Interviewer: The target is a ribosomal protein eL8/eL30/eS12/Gadd45 domain-containing protein from Lactobacillaceae.

Target sequence: MKAQQQILQLLGIARRADKIVSGEAQVIRQLPQRKLKLVFLATDATPTAAKKINDKCQFYQVIVDQSFKRNELSQAIGMARSVVALTDEGFTRKILSLLKNNQENRSTRENGE

The starting design, an 83-residue minibinder: SDEELFEEARREARRFQERLEEKYGEKIPEINPYAYNILMAYSLERRGILDAEEFAKRQLKGMSEESRKLYEKALELAKKEVQ

Co-folded model of the target and the binder:
């Protein structure tokens, strides 16, 4: 099916592999440890929570995806969460590649080519 | 390795971030809350990991008007830095 379903399935797998940190407070607490590779922030998070997560992730140099609603993230990992972070580069690369919509993205304008 | 690609992208995005901070005399969250995210997306795109334009479209769809304006400003800032 579509990339969004595959990403959510991968989040569930990553959670079972103990490769996530979830919850706003936990994510903020662990950002300084520099082990978080990608943060998912729910599209329907409160403005206060969203600002805090975006500011902190920017400070600690962690990319943020805001493509999924809270209920989608929560169902994927089996816990009610508006913030989910990956701690593993492999899962992160796979998930980001799914955001790359290869069928519509056949540009030859990548630098160096 | 995946770790090497992400570290390379992070270092590149950090260099762009530092240029912005010099220009504005502020730390990047104070310049724009989305600027690093976009710099990192471009750096990952250069390494074949994602499509920065498609990534931005996905972020923009879920944003309020206020956040969208800030995000679009960050896109302008980041495009200048990565060129």

How does it sit?

Designer: The structures and every shift in binding come from computation, with nothing measured. The binder's first helix rests Phe6 against target Glu89, Thr92, Arg93 and Leu96. Its second helix meets target Gln58 and the stretch from Gln61 to Val64. A loop, binder Gly48 to Asp51, lies against target Leu96 and Lys100, and the third helix reaches target Asp65, Gln66 and Leu99.

Interviewer: What does D51Y do in that loop?

Designer: Predicted binding is much weaker. Binder Asp51 rests against target Lys100, while the tyrosine variant has no reliable placement. A small acid may suit that positive neighbor better than a bulky ring.

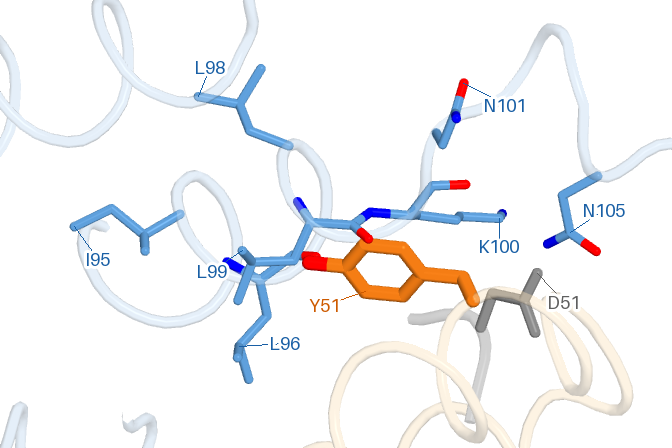
D51Y overlaid on the earlier pose near target Leu99 and Lys100, with the old side chain gray, the new one orange and target residues blue. Here and below, any dashes link polar atoms that lie close in one sampled model; the text counts only contacts that most of the models share.

Interviewer: And G48Y, in the same loop?

Designer: The calculation strongly disfavors it. Binder Gly48 hydrogen-bonds through its backbone to target Lys100; with tyrosine, the model cannot settle on a pose. Glycine may permit a bend that larger residues resist.

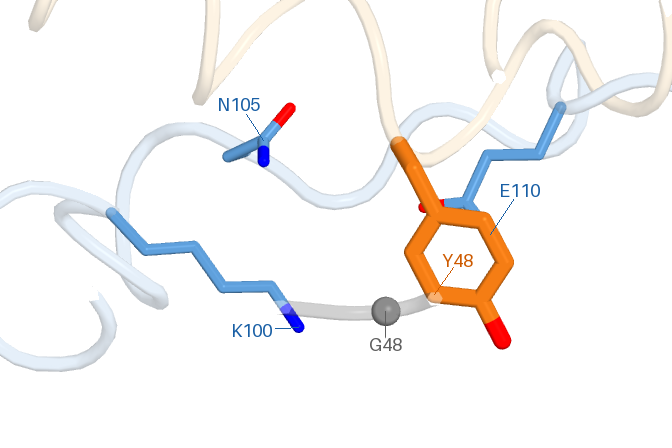
G48Y overlaid on the earlier pose near target Lys100.

Interviewer: How about F6Q, R46S and I49V together?

Designer: That variant ranks far lower. Gln6 only grazes target Thr92, giving up the phenyl ring's broad packing. Val49 still meets target Leu96, but binder Leu50 no longer does, and position 46 makes no lasting contact either way. Lost hydrophobic cover is plausible, though no swap is isolated.

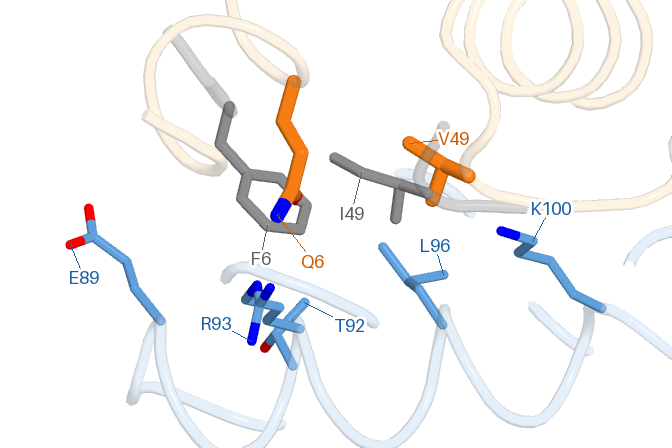
F6Q and I49V beside target Thr92, Arg93 and Leu96.

Interviewer: What about G62N, in the third helix?

Designer: Predicted affinity increases. Binder Gly62 hardly reaches target Thr43, whereas asparagine packs against it, and binder Arg14 gains contact with target Gln61. A modest polar side chain seems to fill spare room beside a polar neighbor. This becomes the working design.

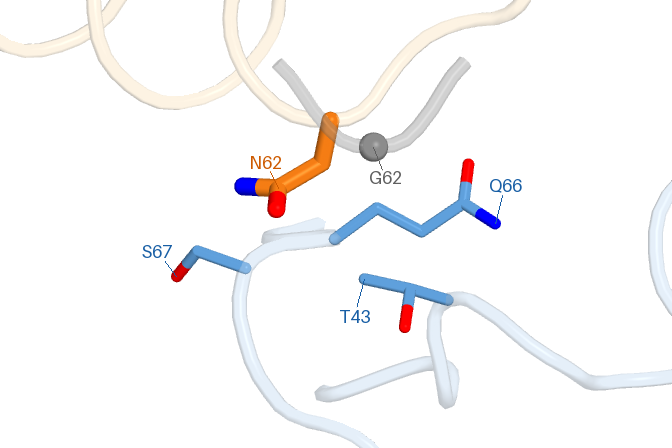
G62N with target Thr43, Gln66 and Ser67.

Interviewer: Suppose we add E3Y, N37Q and L50M.

Designer: Predicted affinity decreases sharply. Tyr3 removes a like-charge pairing with target Glu89, and Gln37 adds a hydrogen bond to target Val62's backbone. However, Met50 only brushes target Leu96, where leucine packs, and binder Tyr36 loses its packing on target Val62. Those losses may outweigh the gains.

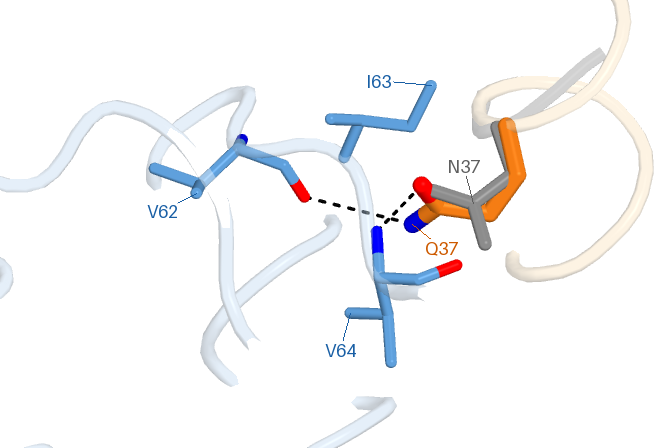
N37Q beside target Val62, Ile63 and Val64.

Interviewer: And the combination of F6W, R14K and I49L?

Designer: It ranks lower than the working design. Trp6 keeps target Thr92 and Leu96 but loses Glu89 and Arg93. Leu49 gives up isoleucine's packing on target Arg93 and Leu96, while Lys14 still meets target Gln61. Shape appears to matter here as well as hydrophobicity.

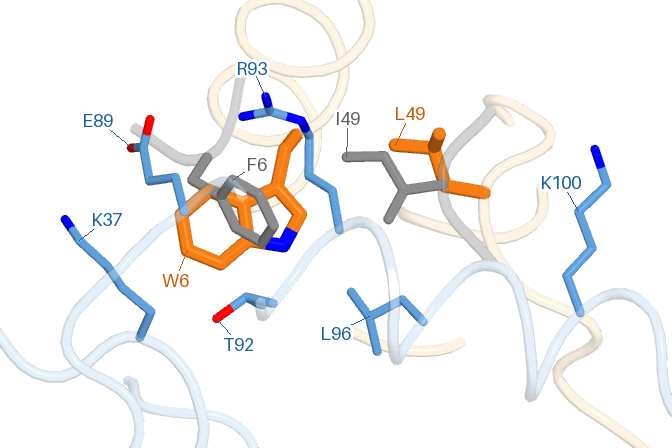
F6W and I49L around target Thr92, Arg93 and Leu96.

Interviewer: What happens with Y36W and E54V?

Designer: The calculation favors the pair, and both enter the working design. Like the tyrosine, Trp36 lies against target Gln58, Gln61 and Val62, but its hydrogen bond shifts from the backbone of Gln61 to that of Val62. Val54 trades glutamate's hydrogen bond with target Asn105 for nonpolar packing on Leu99. Binder Arg58 also gains target Ser67. Either swap could be responsible.

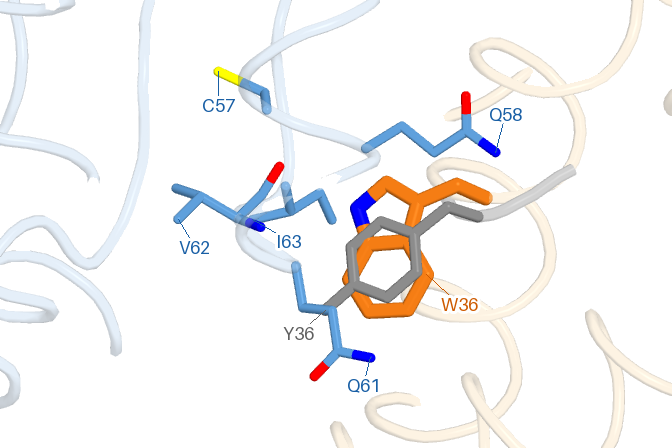
Y36W with target Gln58, Gln61 and Val62.

Interviewer: How do D2P, R14Y and A41M fare?

Designer: Predicted binding is far weaker. Pro2 cannot form aspartate's salt bridge to target Arg93, and binder Arg58 loses its hydrogen bond to target Gln4. Tyr14 retains target Gln61, and Met41, like alanine, scarcely meets target Ile63. The missing charge pair is one suspect.

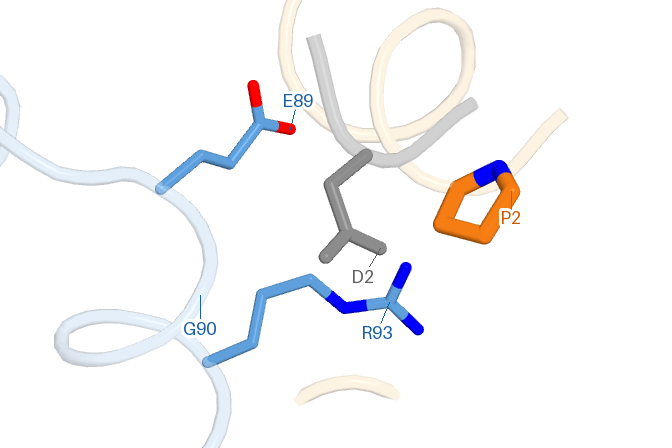
D2P near target Glu89 and Arg93.

Interviewer: Consider G48P, D51E and F55H.

Designer: They rank far lower, with no dependable pose. In the working design, binder Gly48 and Asp51 hold target Lys100 and Leu99 through backbone hydrogen bonds, and Phe55 covers target Ile63, Asp65 and Leu99. Proline could distort the loop, and histidine offers less hydrophobic surface.

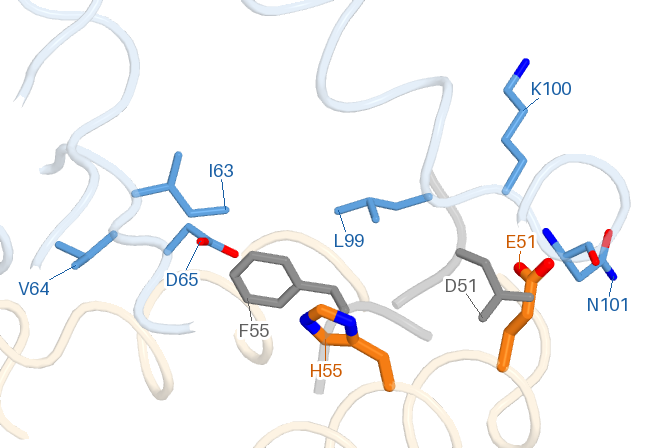
F55H and D51E overlaid on the earlier pose near target Ile63, Leu99 and Lys100.

Interviewer: What about D51F with Q59M?

Designer: Predicted affinity drops steeply, and the placement becomes uncertain. A ring again replaces the acid beside target Lys100. Methionine also cannot reproduce binder Gln59's hydrogen bonds to target Asp65 and the Gln66 backbone, so both swaps could contribute.

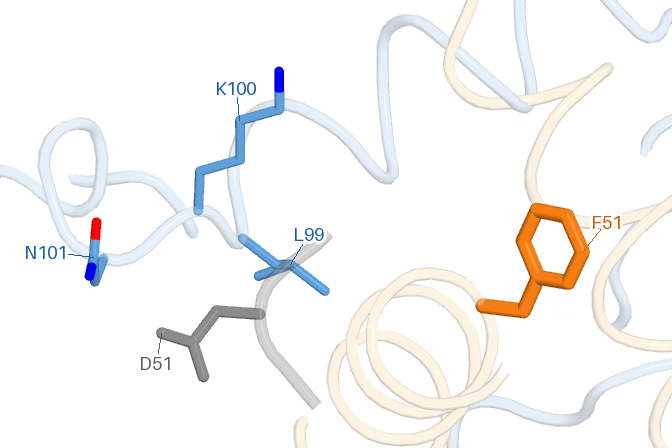
D51F overlaid on the earlier pose near target Leu99, Lys100 and Asn101.

Interviewer: And L50K alone?

Designer: It is heavily disfavored by the calculation. Binder Leu50 nestles against target Leu96 and Leu99, whereas the lysine variant finds no convincing pose. Putting a charge among those leucines is probably costly.

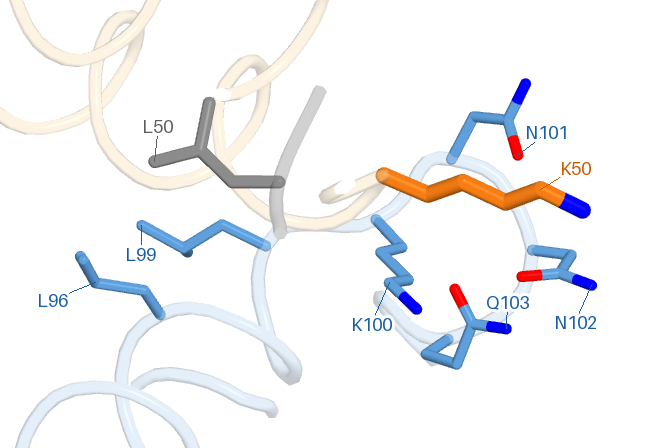
L50K overlaid on the earlier pose near target Leu96 and Leu99.

Interviewer: Take E3D, N37L and R58Y.

Designer: Predicted binding is much weaker, and the pose is unreliable. Asp3 keeps a negative charge where glutamate sits near target Glu89. The other swaps remove polar groups: binder Asn37 hydrogen-bonds to target Val64's backbone, and binder Arg58 to target Gln4 and Ser67. Losing those links may explain it.

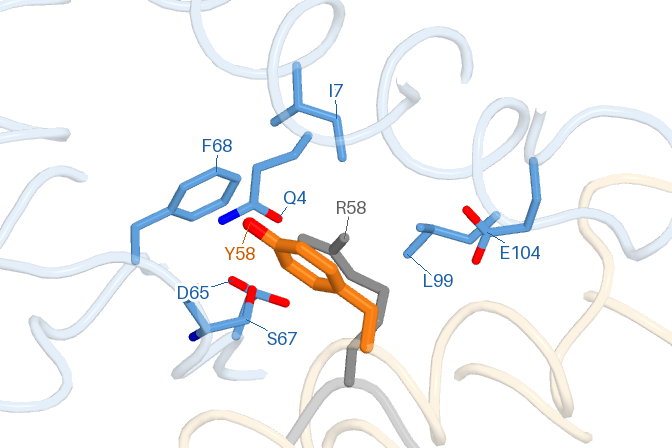
R58Y overlaid on the earlier pose near target Gln4, Ser67 and Leu99.

Interviewer: What does Q17M do in the first helix?

Designer: The ranking is essentially unchanged. Glutamine and methionine both only skim target Gln58, and binder Trp36 loses its packing on target Val62 without evident cost. The working design keeps Gln17.

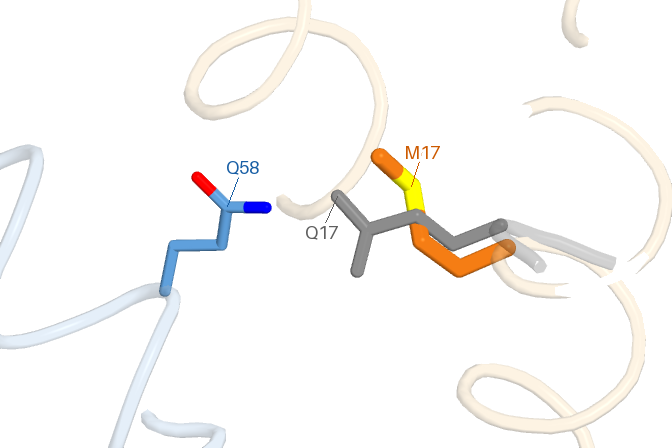
Q17M beside target Gln58.

Interviewer: And Q17F with N32K and M63L?

Designer: Predicted binding is stronger, so all three join the working design. Phe17 packs on target Gln58, perhaps because a flat ring offers a broader surface. Lys32, like asparagine, only grazes that residue, and Leu63 comes lightly against target Gln66. Binder Arg10 shifts its hydrogen bond from target Gln61's backbone to its side chain, while binder Glu21 loses one to target Gln58. The ring is a plausible contributor, but is not isolated.

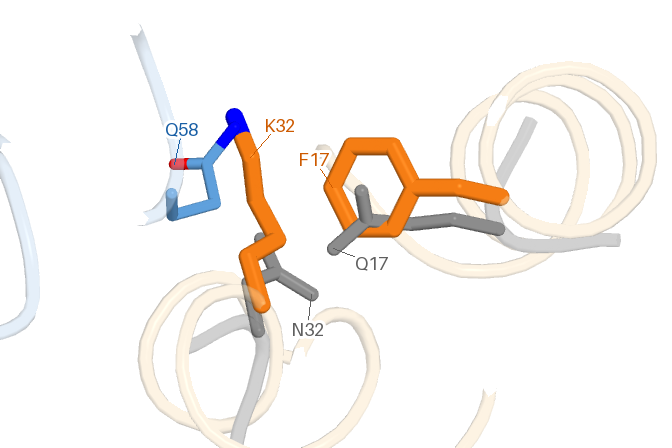
Q17F and N32K around target Gln58.

Interviewer: How does R10Y with A41K compare?

Designer: It ranks far lower. Tyr10 relieves the like-charge approach to target Arg34 and swaps a hydrogen bond with target Gln61 for one with Lys37's backbone. Lys41 reaches target Val64's backbone. Meanwhile binder Phe55, Arg58 and Gln59 lose links to target Ile63, Gln4 and Asp65, respectively, suggesting a disturbed third helix.

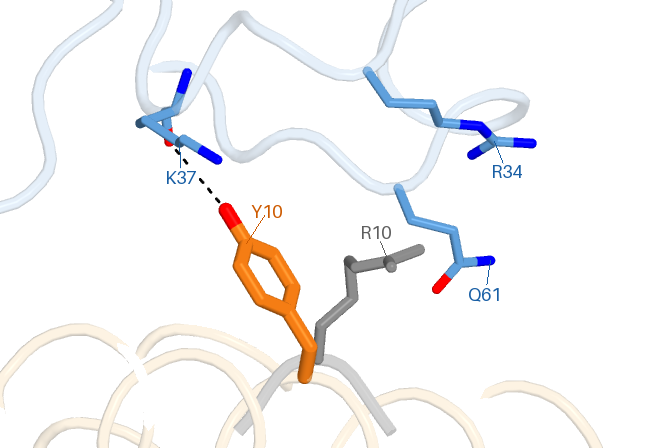
R10Y with target Arg34, Lys37 and Gln61.

Interviewer: What if R10Y is paired with F17L?

Designer: Predicted affinity decreases. Tyr10 only brushes target Gln61, and Leu17 loses the ring's packing on target Gln58, although binder Lys32 now rests there. A looser hold on these glutamines may be the cause.

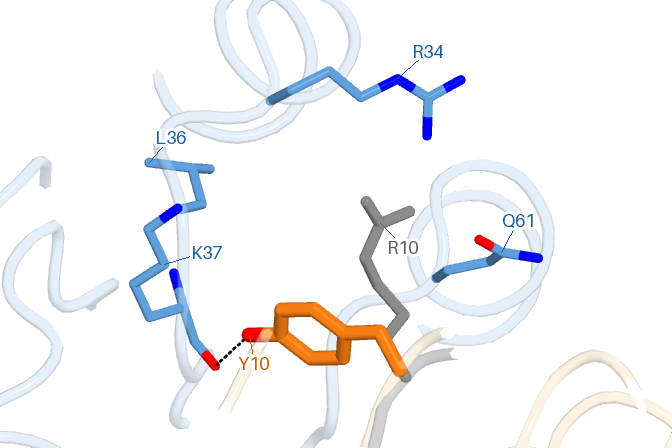
R10Y near target Arg34, Leu36, Lys37 and Gln61.

Interviewer: What about P29K, N37T and Q59N?

Designer: Predicted binding stays about level, and the working design stands. Position 29 has no stable contact before or after. Thr37 preserves the hydrogen bond to target Val64's backbone, and Asn59 keeps those to target Asp65 and Gln66 while losing Ser67. Shorter polar residues seem able to do much the same work.

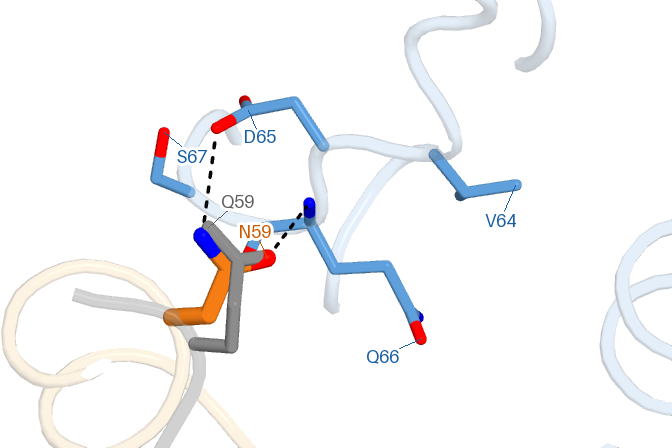
Q59N with target Asp65, Gln66 and Ser67.

Interviewer: And R10Y by itself?

Designer: The calculation disfavors it. Like arginine, Tyr10 packs against and hydrogen-bonds to target Gln61, and it avoids the like charge of target Arg34, so the contacts do not explain the decline. This swap could account for the drop seen with F17L, while the larger drop with A41K suggests that lysine adds a cost.

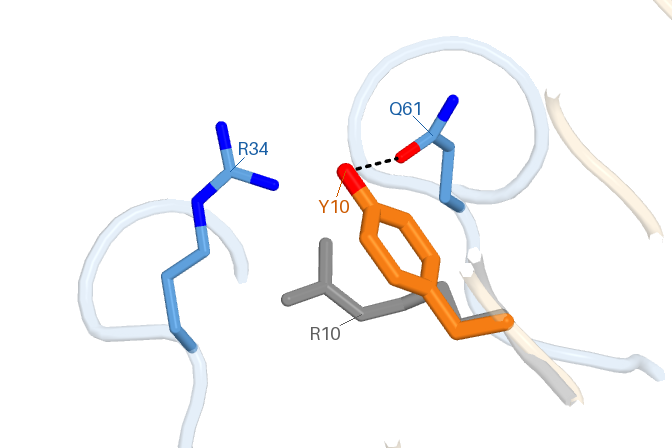
R10Y beside target Arg34 and Gln61.

Interviewer: Which design comes out best overall?

Designer: The one carrying Q17F, N32K, Y36W, E54V, G62N and M63L. It ranks far higher than the start, with a confidently predicted interface.

Its sequence: SDEELFEEARREARRFFERLEEKYGEKIPEIKPYAWNILMAYSLERRGILDAEVFAKRQLKNLSEESRKLYEKALELAKKEVQ

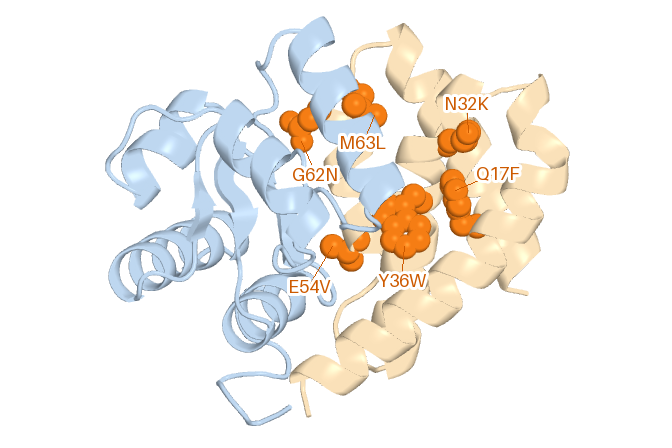
The whole final complex, with the target pale blue, the binder pale orange and side chains that differ from the start as orange spheres.

Interviewer: So what does this target want from a binder?

Designer: The predictions favor well-fitted hydrophobic side chains around target Leu96, Leu99 and Ile63, supplied by binder Phe6, Ile49, Leu50, Val54 and Phe55. They also favor aromatic binder residues, Phe17 and Trp36, against target Gln58, though that evidence comes from combined swaps.

Polar groups carry the rest. Binder positions 37 and 59 suit hydrogen-bonding side chains facing target Val64 to Gln66, and binder Asn62 suits target Thr43. The best design also keeps Asp2 opposite target Arg93, Arg10 at target Gln61, and Arg58 reaching target Gln4.

The binder loop beside target Lys100 looks especially sensitive, so the predictions favor keeping Gly48 and Asp51. They argue against bulky rings at those positions, lysine at 50 and tyrosine at 10, and more tentatively against long side chains at 41.